Designing a minibinder for a circadian clock KaiB family protein

An arginine with a second arginine right beside it gives this target site its character: two long, positively charged side chains at the edge of a mostly greasy surface. The target is a circadian clock KaiB family protein, and the sequence shown may be one domain of it. KaiB is best known as part of the cyanobacterial circadian clock. The binder is a minibinder of 78 residues. Structures and outcomes alike are computed by a structure prediction model, and no experiment has confirmed any of them.

Target sequence: MSNPQAGEEIWVFLLYVAGNSRRSVRANESLRKICDEYLRGRYTIEVIDLLEHPELAAREQIVAIPTLVRQLPLPVRKVIGDLSCEERVLAGLDLALPRCVTVSG

Starting binder sequence: GEKLKYLLGLLDIVLKNLENGGDDDDDFEEVVEFFFEKLKKELGPEAIDDVRKSYEETGDIKQALKGMREILEKYINQ

Here is the predicted structure of the unmutated complex.
Amino acid sequence: MSNPQAGEEIWVFLLYVAGNSRRSVRANESLRKICDEYLRGRYTIEVIDLLEHPELAAREQIVAIPTLVRQLPLPVRKVIGDLSCEERVLAGLDLALPRCVTVSG
Amino acid sequence: GEKLKYLLGLLDIVLKNLENGGDDDDDFEEVVEFFFEKLKKELGPEAIDDVRKSYEETGDIKQALKGMREILEKYINQ
């Protein structure tokens, strides 16, 4: 069961980036598009800029950018790499969806 | 102290992203300027002069970041 609340499921995401690059913007846009399609307003996204908070990379064990972290539902999941690839993001977030197998590193 | 170590860690992350991405994302110039400003503030302008001059001549983002990494690592290991 991915939602411990009384029948309501709210997905919580953190998106770790470095600066306001086009890559960061595209990752955020792709994530929001996916979440709007599959979660329909049942989600929150917080963007964390590691340039403003360099210590968080070490504390949260972020080793690449961008990195997407699903805080809820448990267990916590991290997705690294090309976040503009919908299939990779969907698989990494464990969303119940038609499979599209991708090779990612 | 710890500010420099966190900056080094972040710089390593950025360098790994550039090496693995092969991306033509031109916004990494903003990241280069961020590190120039931070290192100038923490280490003084003299510490980064050679790297900035080389960057102005070549426009090589990866080379600039690697140069700043070497400078930062040297100061941390003093």
């Amino acid at each position: 069961m991915s939602n411990p609340q009384a029948g309501e499921e709210i997905w919580v995401f953190l998106l770790y980036v470095a600066g306001n690059s086009r890559r960061s913007v595209r990752a955020n846009e792709s994530l929001r598009k996916i979440c709007d399609e599959y979660l329909r307003g049942r989600y929150t996204i917080e963007v964390i800029d590691l340039l403003e908070h360099p210590e968080l990379a070490a504390r949260e064990q972020i080793v690449a950018i961008p990195t997407l972290v699903r805080q809820l539902p448990l267990p916590v999941r991290k997705v690294i790499g090309d976040l503009s690839c919908e299939e990779r993001v969907l698989a990494g977030l464990d969303l119940a969806l038609p499979r599209c197998v991708t090779v990612s590193g | 102290g710890e500010k420099l170590k966190y900056l080094l860690g972040l710089l390593d992350i950025v360098l790994k992203n550039l090496e693995n991405g092969g991306d033509d994302d031109d916004d990494f110039e903003e990241v280069v300027e961020f590190f120039f400003e931070k290192l100038k503030k923490e280490l003084g302008p003299e510490a980064i002069d050679d790297v900035r001059k080389s960057y102005e001549e070549t426009g090589d983002i990866k080379q600039a970041l690697k140069g700043m990494r070497e400078i930062l690592e040297k100061y941390i290991n003093q």

The two arginines are the target's Arg22 and Arg23, at the start of a helix. Before them runs a small loop, Ala18 to Ser21. Nearby lie a greasy patch formed by Leu50, Leu51 and Pro54, and a strip of loop from Ile62 to Ile65. The starting binder meets this surface with two helices and the loop between them. On helix 1, Tyr6 lies against Pro54, Glu55 and Ala58, Leu10 covers Leu50, Leu51 and Pro54, and Ile13 rests on Val63, Ala64 and Ile65. Asn17, further along, hydrogen-bonds to Arg23. In the acidic loop, Asp23 forms a salt bridge with Arg23. On helix 2, Asp27 reaches the backbone of Arg22, and Phe34 sits on Leu51.

Each variant below is compared with the best design so far, and its changes are carried forward only if it replaces that design.

1. The first variant makes two changes near the start of helix 1, Y6D and L7Y. The binder's Tyr6 touches the target's Pro54, Glu55 and Ala58, while its neighbor Leu7 only grazes Pro54. The result is a predicted gain, and both changes are carried forward. Asp6 keeps Pro54 and Glu55 but gives up Ala58, and Tyr7 now lies firmly against Pro54. Further along, the binder's Asp27 gains a salt bridge with Arg22. An aromatic ring against a proline is a favorable pairing, so Tyr7 probably helps, but the two changes came together and neither can be credited alone.

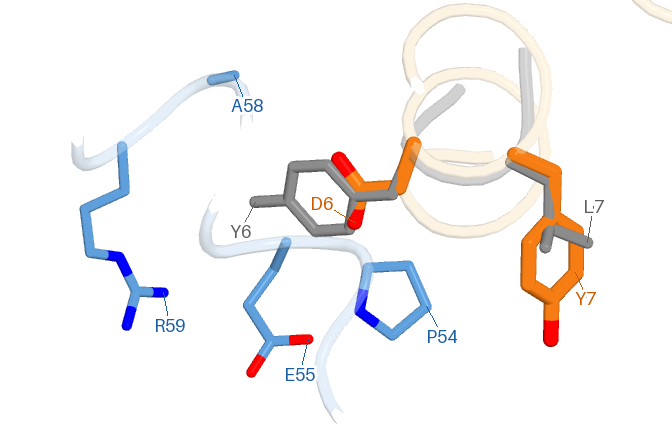
Close-up of Y6D and L7Y, with the old side chains gray, the new ones orange, and the target's Pro54, Glu55, Ala58 and Arg59 blue. Throughout, dashed lines are the polar contacts of just the one model drawn; some don't hold up in repeat predictions, and the text doesn't count them.

2. Next comes D25E, at the start of helix 2. Asp25 has no steady contact with the target. This variant also brings a predicted gain, so Glu25 joins the best design so far. The new side chain makes no steady contact either. Glutamate keeps the negative charge and is only one carbon longer. The one difference at the interface is that the binder's Asp23, in the loop, now lies against Arg23. Why a change at position 25 should help is not clear from the contacts.

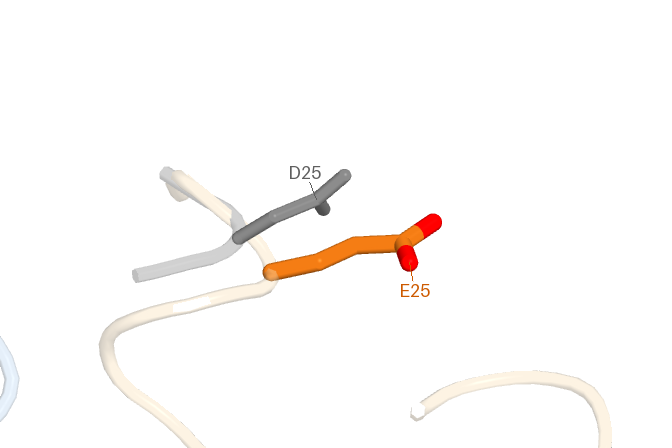
Close-up of D25E, where no target residue is close enough to be drawn.

3. L10A shortens a side chain in the middle of helix 1. Leu10 sits on the target's Leu50 and Leu51, in the greasy patch. The variant shows a predicted loss, and Leu10 stays. Ala10 only brushes Leu50 and Pro54. Two contacts appear elsewhere, a hydrogen bond from Asp23 to Ser21 and packing of the binder's Phe35 on Leu51, but they do not make up the difference. The likely reason is size: alanine is too small to cover the patch that leucine fills.

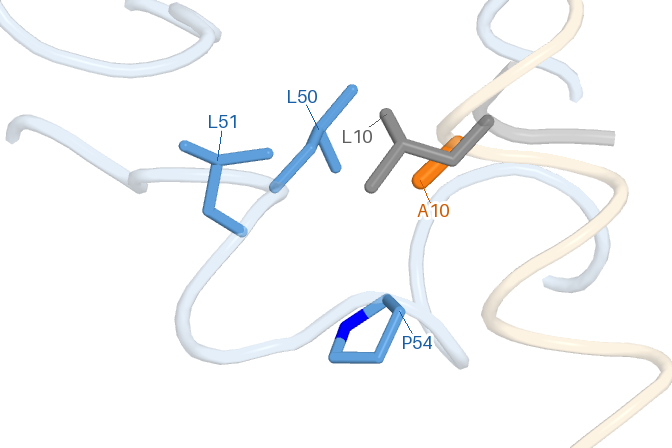
Close-up of L10A, with the target's Leu50, Leu51 and Pro54.

4. I13F puts an aromatic ring one helical turn further along. Ile13 rests on the target's Val63, Ala64 and Ile65. This time the predicted loss is large, and isoleucine is kept. Phe13 in fact touches more of the target, adding Leu50, Ala57 and Ile62 to the original three. Around it, though, Asn17 leaves Ile65, Asp23 no longer lies on Arg23, and Asp24 loses its salt bridge with Arg22. Asn17 does gain a hydrogen bond to the backbone of Val63, and Asp27 a salt bridge with Arg23. The ring is probably too bulky here, so that its own added contacts cost more than they bring.

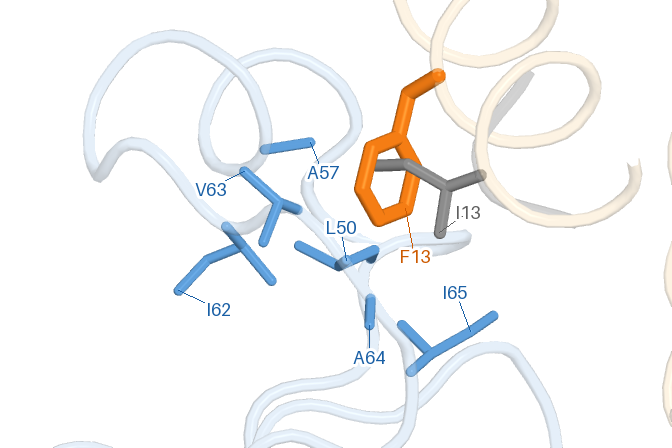
Close-up of I13F, with the target's Leu50, Ala57, Ile62, Val63, Ala64 and Ile65.

5. V14A trims the next residue on helix 1. Val14 is at the margin of the interface, just reaching the target's Ala18 and Ile65. Despite that modest role, the outcome is a large predicted loss, and the valine remains. Ala14 has no steady contact with the target. On helix 2, Phe28 comes away from Ser21 and Val31 from Leu51, while Glu30 settles on Gly19. The lost bulk may let the neighboring contacts shift, although the direct contacts alone would not suggest so large an effect.

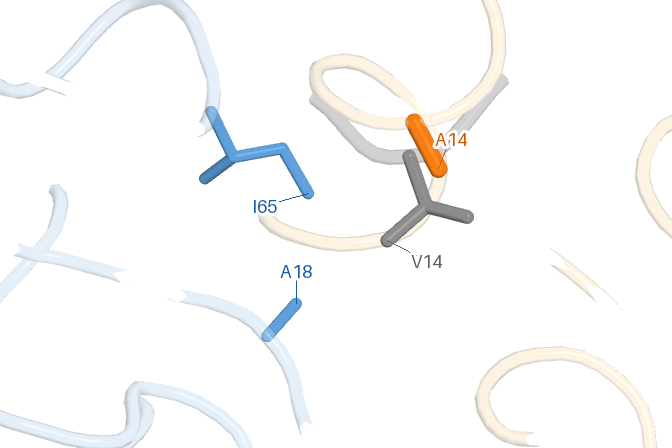
Close-up of V14A, with the target's Ala18 and Ile65.

6. I13V returns to position 13 with a slightly smaller side chain. Ile13 still covers the target's Val63, Ala64 and Ile65. Here the prediction shows no real change, so the best design so far keeps its isoleucine. Val13 holds Val63 and Ala64 but lets go of Ile65. Valine is one carbon shorter and just as greasy, which probably explains why so little is lost.

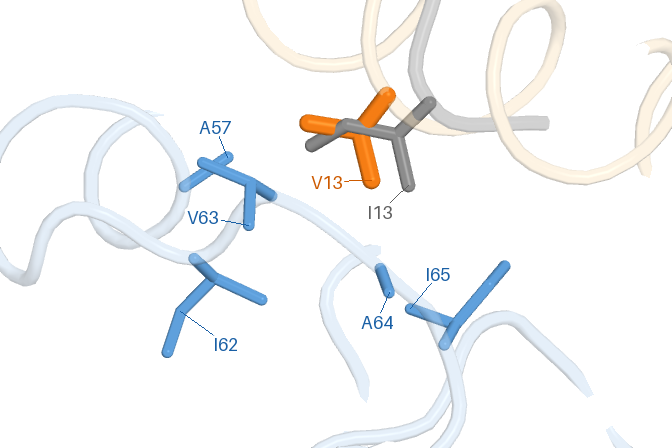
Close-up of I13V, with the target's Ala57, Ile62, Val63, Ala64 and Ile65.

7. Two separate places change together in Y7K and D24S. Tyr7, on helix 1, lies against the target's Pro54; Asp24, in the loop, packs on Arg22 and forms a salt bridge with it. Together they give a predicted loss, and neither is adopted. Lys7 hardly reaches Pro54, and Ser24 makes only slight contact with Arg22. Phe28 also leaves Ser21. Serine has no charge to pair with an arginine, and lysine has no ring to lay on a proline, so either change could be responsible; this variant cannot say which.

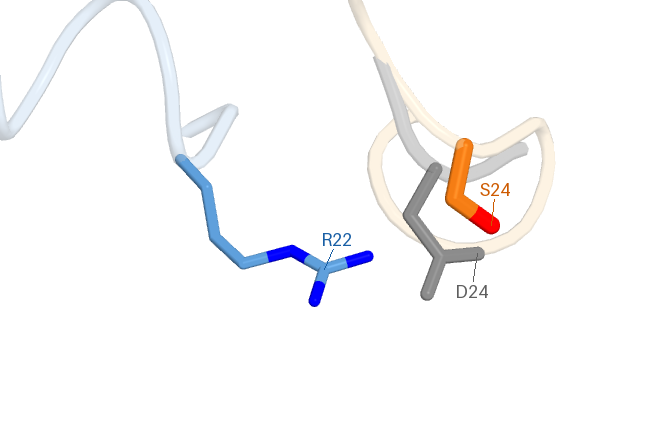
Close-up of D24S, with the target's Arg22.

8. I13L and D26E combine a greasy swap on helix 1 with an acidic one on helix 2. Ile13 covers the target's Val63, Ala64 and Ile65, whereas Asp26 has no steady contact. The pair earns a predicted gain, and both changes enter the best design so far. Leu13 keeps all three contacts and adds Ile62. Glu26 forms a salt bridge with Arg22. The extra carbon of glutamate probably helps its charge reach the arginine, but the share owed to each change remains unknown.

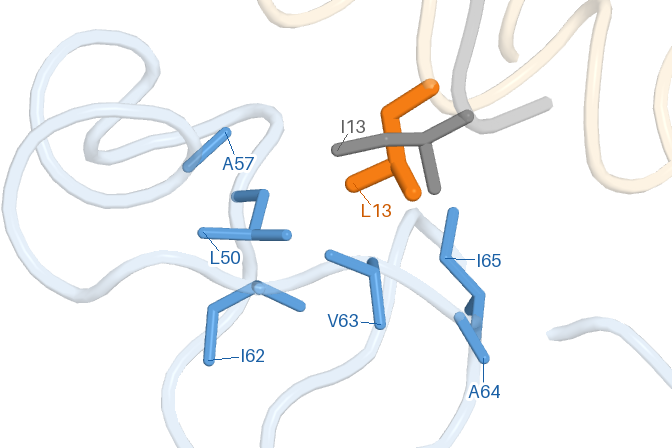
Close-up of I13L, with the target's Leu50, Ala57, Ile62, Val63, Ala64 and Ile65.

9. L11T places a more polar side chain on helix 1. Leu11 has no steady contact with the target. Even so, there is a predicted loss, and the leucine stays. Thr11 does not touch the target either. Elsewhere, Phe28 leaves Ser21, the backbone of Gly22 gains a hydrogen bond to Arg23, and Glu30 is no longer close to the like-charged Asp49. These shifts point in different directions and do not explain the result.

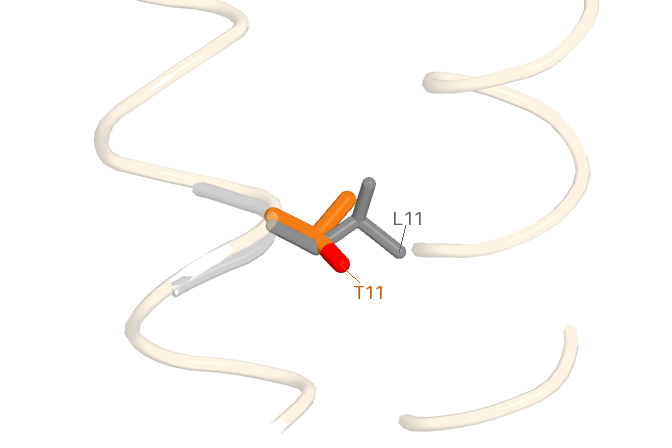
Close-up of L11T, where no target residue is close enough to be drawn.

10. K38H is made well along helix 2. Lys38 has no steady contact with the target. The prediction registers no real change, and the lysine is kept. His38 stays clear of the target too, and no other contact shifts. That fits a position outside the interface.

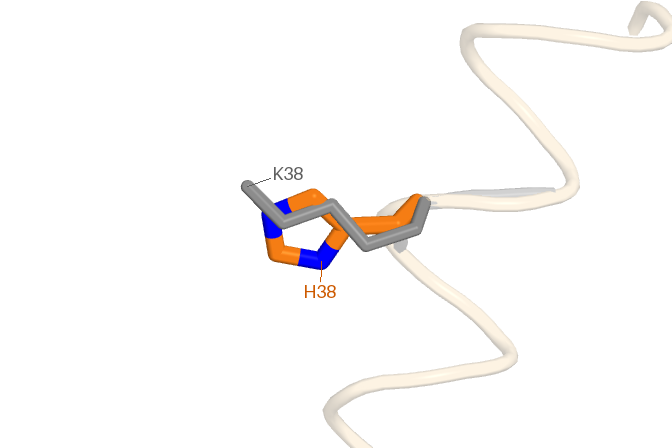
Close-up of K38H, where no target residue is close enough to be drawn.

11. V31L is tried together with K38H. Val31, on helix 2, packs on the target's Leu51, and Lys38 again touches nothing. A large predicted loss follows, and both residues revert. Leu31 keeps Leu51 and adds Ala18, while His38 remains out of contact. Phe28 leaves Ser21, Asp24 loses its salt bridge with Arg22, and Glu30 moves onto Gly19, away from Asp49. Since K38H alone made no real difference, V31L is the likely cause; the larger side chain may crowd its surroundings.

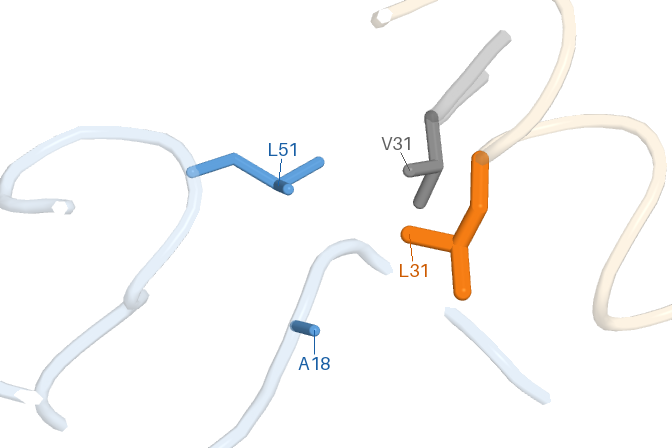
Close-up of V31L, with the target's Ala18 and Leu51.

12. V14A returns, now alongside K38H and in a binder that carries Leu13 and Glu26. Val14 just grazes the target's Ile65, and Lys38 has no contact. Once more the predicted loss is large, and neither change is kept. Ala14 and His38 both lack steady contacts. Phe28 leaves Ser21, Asp27 no longer packs on Arg22, and Glu30 shifts onto Gly19 and away from Asp49. With K38H neutral by itself, the small alanine is again the probable culprit, as it was in the earlier background.

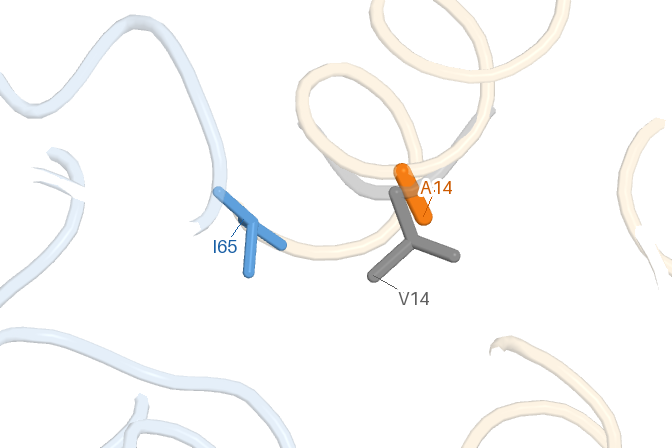
Close-up of V14A, with the target's Ile65.

13. G21H, in the loop, is paired with E29A on helix 2. Gly21 just touches the target's Arg23, and Glu29 has no steady contact. Overall the prediction is level, so the best design so far stands. His21 now packs on Arg23, while Ala29 touches nothing. Asp23 leaves Arg23, and Asp24 switches its salt bridge from Arg22 to Arg23. Glu30 moves from near Asp49 onto Gly19. The new contact probably replaces others rather than adding to them.

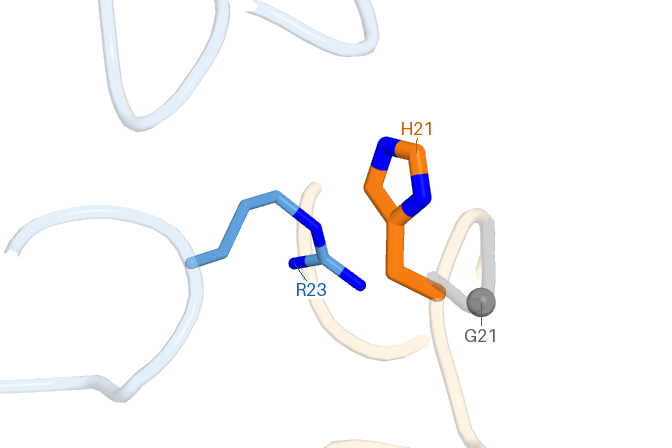
Close-up of G21H, with the target's Arg23.

14. G21H alone separates the two. Gly21, as before, barely meets the target's Arg23. Again there is no real predicted change, and the glycine stays. His21 packs on Arg23, but Asp23 loses both its packing and its salt bridge there. Asp24 takes over that salt bridge and gives up the one with Arg22. One acidic residue seems to stand in for another, which would leave the balance much as it was.

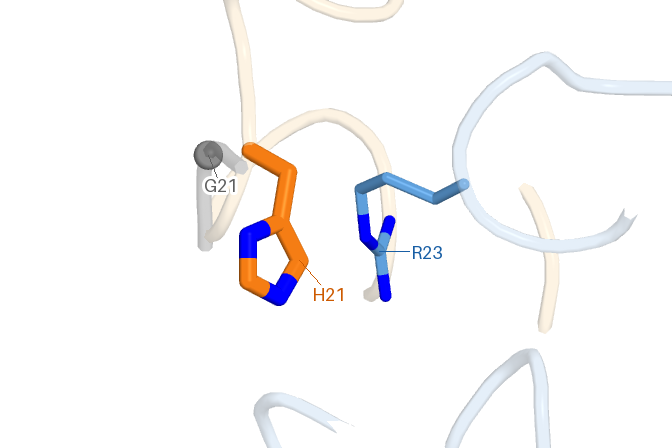
Close-up of G21H alone, with the target's Arg23.

15. E29A alone completes the comparison. Glu29, on helix 2, has no steady contact with the target. The predicted effect is negligible, and the glutamate is retained. Ala29 makes no contact and nothing else at the interface moves, as might be expected of a side chain that does not take part.

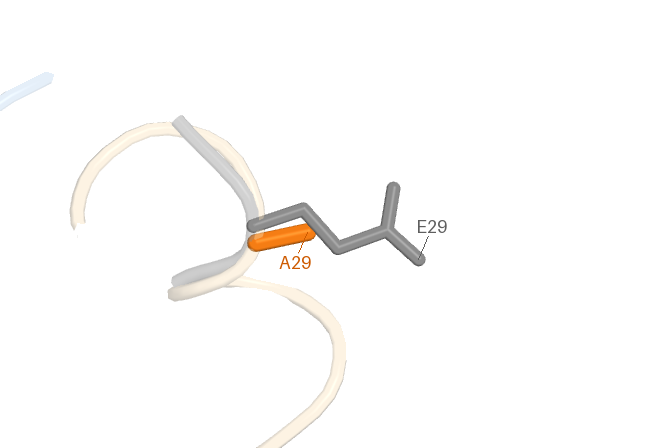
Close-up of E29A, where no target residue is close enough to be drawn.

16. N17D, near the end of helix 1, comes with Q63A on helix 4. Asn17 hydrogen-bonds to the backbone of the target's Ile65, and Gln63 has no steady contact. The pair brings a predicted loss, and neither change is taken up. Asp17 packs on Ile65 and forms a salt bridge with Arg23, but Asp23 loses its own salt bridge with that arginine. Lys16 gains a hydrogen bond to the backbone of Val63, Phe28 leaves Ser21, and Ala63 touches nothing. The new charge probably duplicates a pairing that Asp23 already supplied, though Q63A was not tested separately.

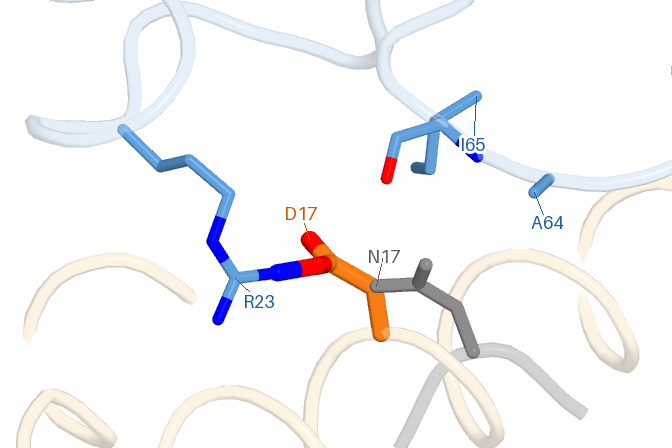
Close-up of N17D, with the target's Arg23, Ala64 and Ile65.

The overall best is the design from the eighth variant, which carries Y6D, L7Y, D25E, I13L and D26E. Against the starting design it shows a large predicted gain.

Final binder sequence: GEKLKDYLGLLDLVLKNLENGGDDEEDFEEVVEFFFEKLKKELGPEAIDDVRKSYEETGDIKQALKGMREILEKYINQ

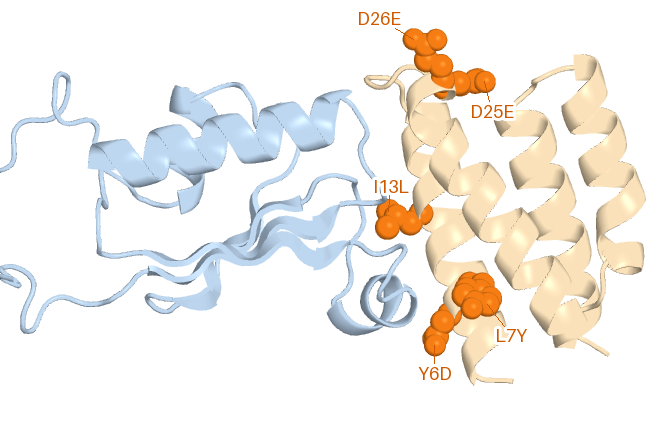
The whole final complex, with the target pale blue, the binder pale orange, and the side chains that differ from the start shown as orange spheres.

What this target wants from a binder, as far as the predictions favor anything, is a greasy helix 1 followed by an acidic loop and helix start. Position 10 needs a side chain as large as leucine to cover Leu50, Leu51 and Pro54. Position 13 needs a greasy side chain of middling size: isoleucine and valine are about equal, leucine belongs to a pair that gains, and phenylalanine is too much. Valine is favored at positions 14 and 31, where alanine and leucine, respectively, come with large predicted losses. At position 7, tyrosine suits Pro54, although it was only ever changed in company.

Arg22 and Arg23 call for negative charge, supplied by Asp23, Asp24, Glu26 and Asp27. More acid is not always better, since Asp17 came with a loss where asparagine had held the backbone of Ile65. Phe28 deserves protection as well: its contact with Ser21 disappears in most of the losing variants, though it was never changed itself. Leu11 is best left alone, for reasons the contacts do not show. Positions 21, 29 and 38 tolerate the changes tried, so they offer freedom but little predicted improvement. The main things to avoid are oversized side chains at positions 13 and 31, undersized ones at 10 and 14, and the loss of acidic partners for the two arginines.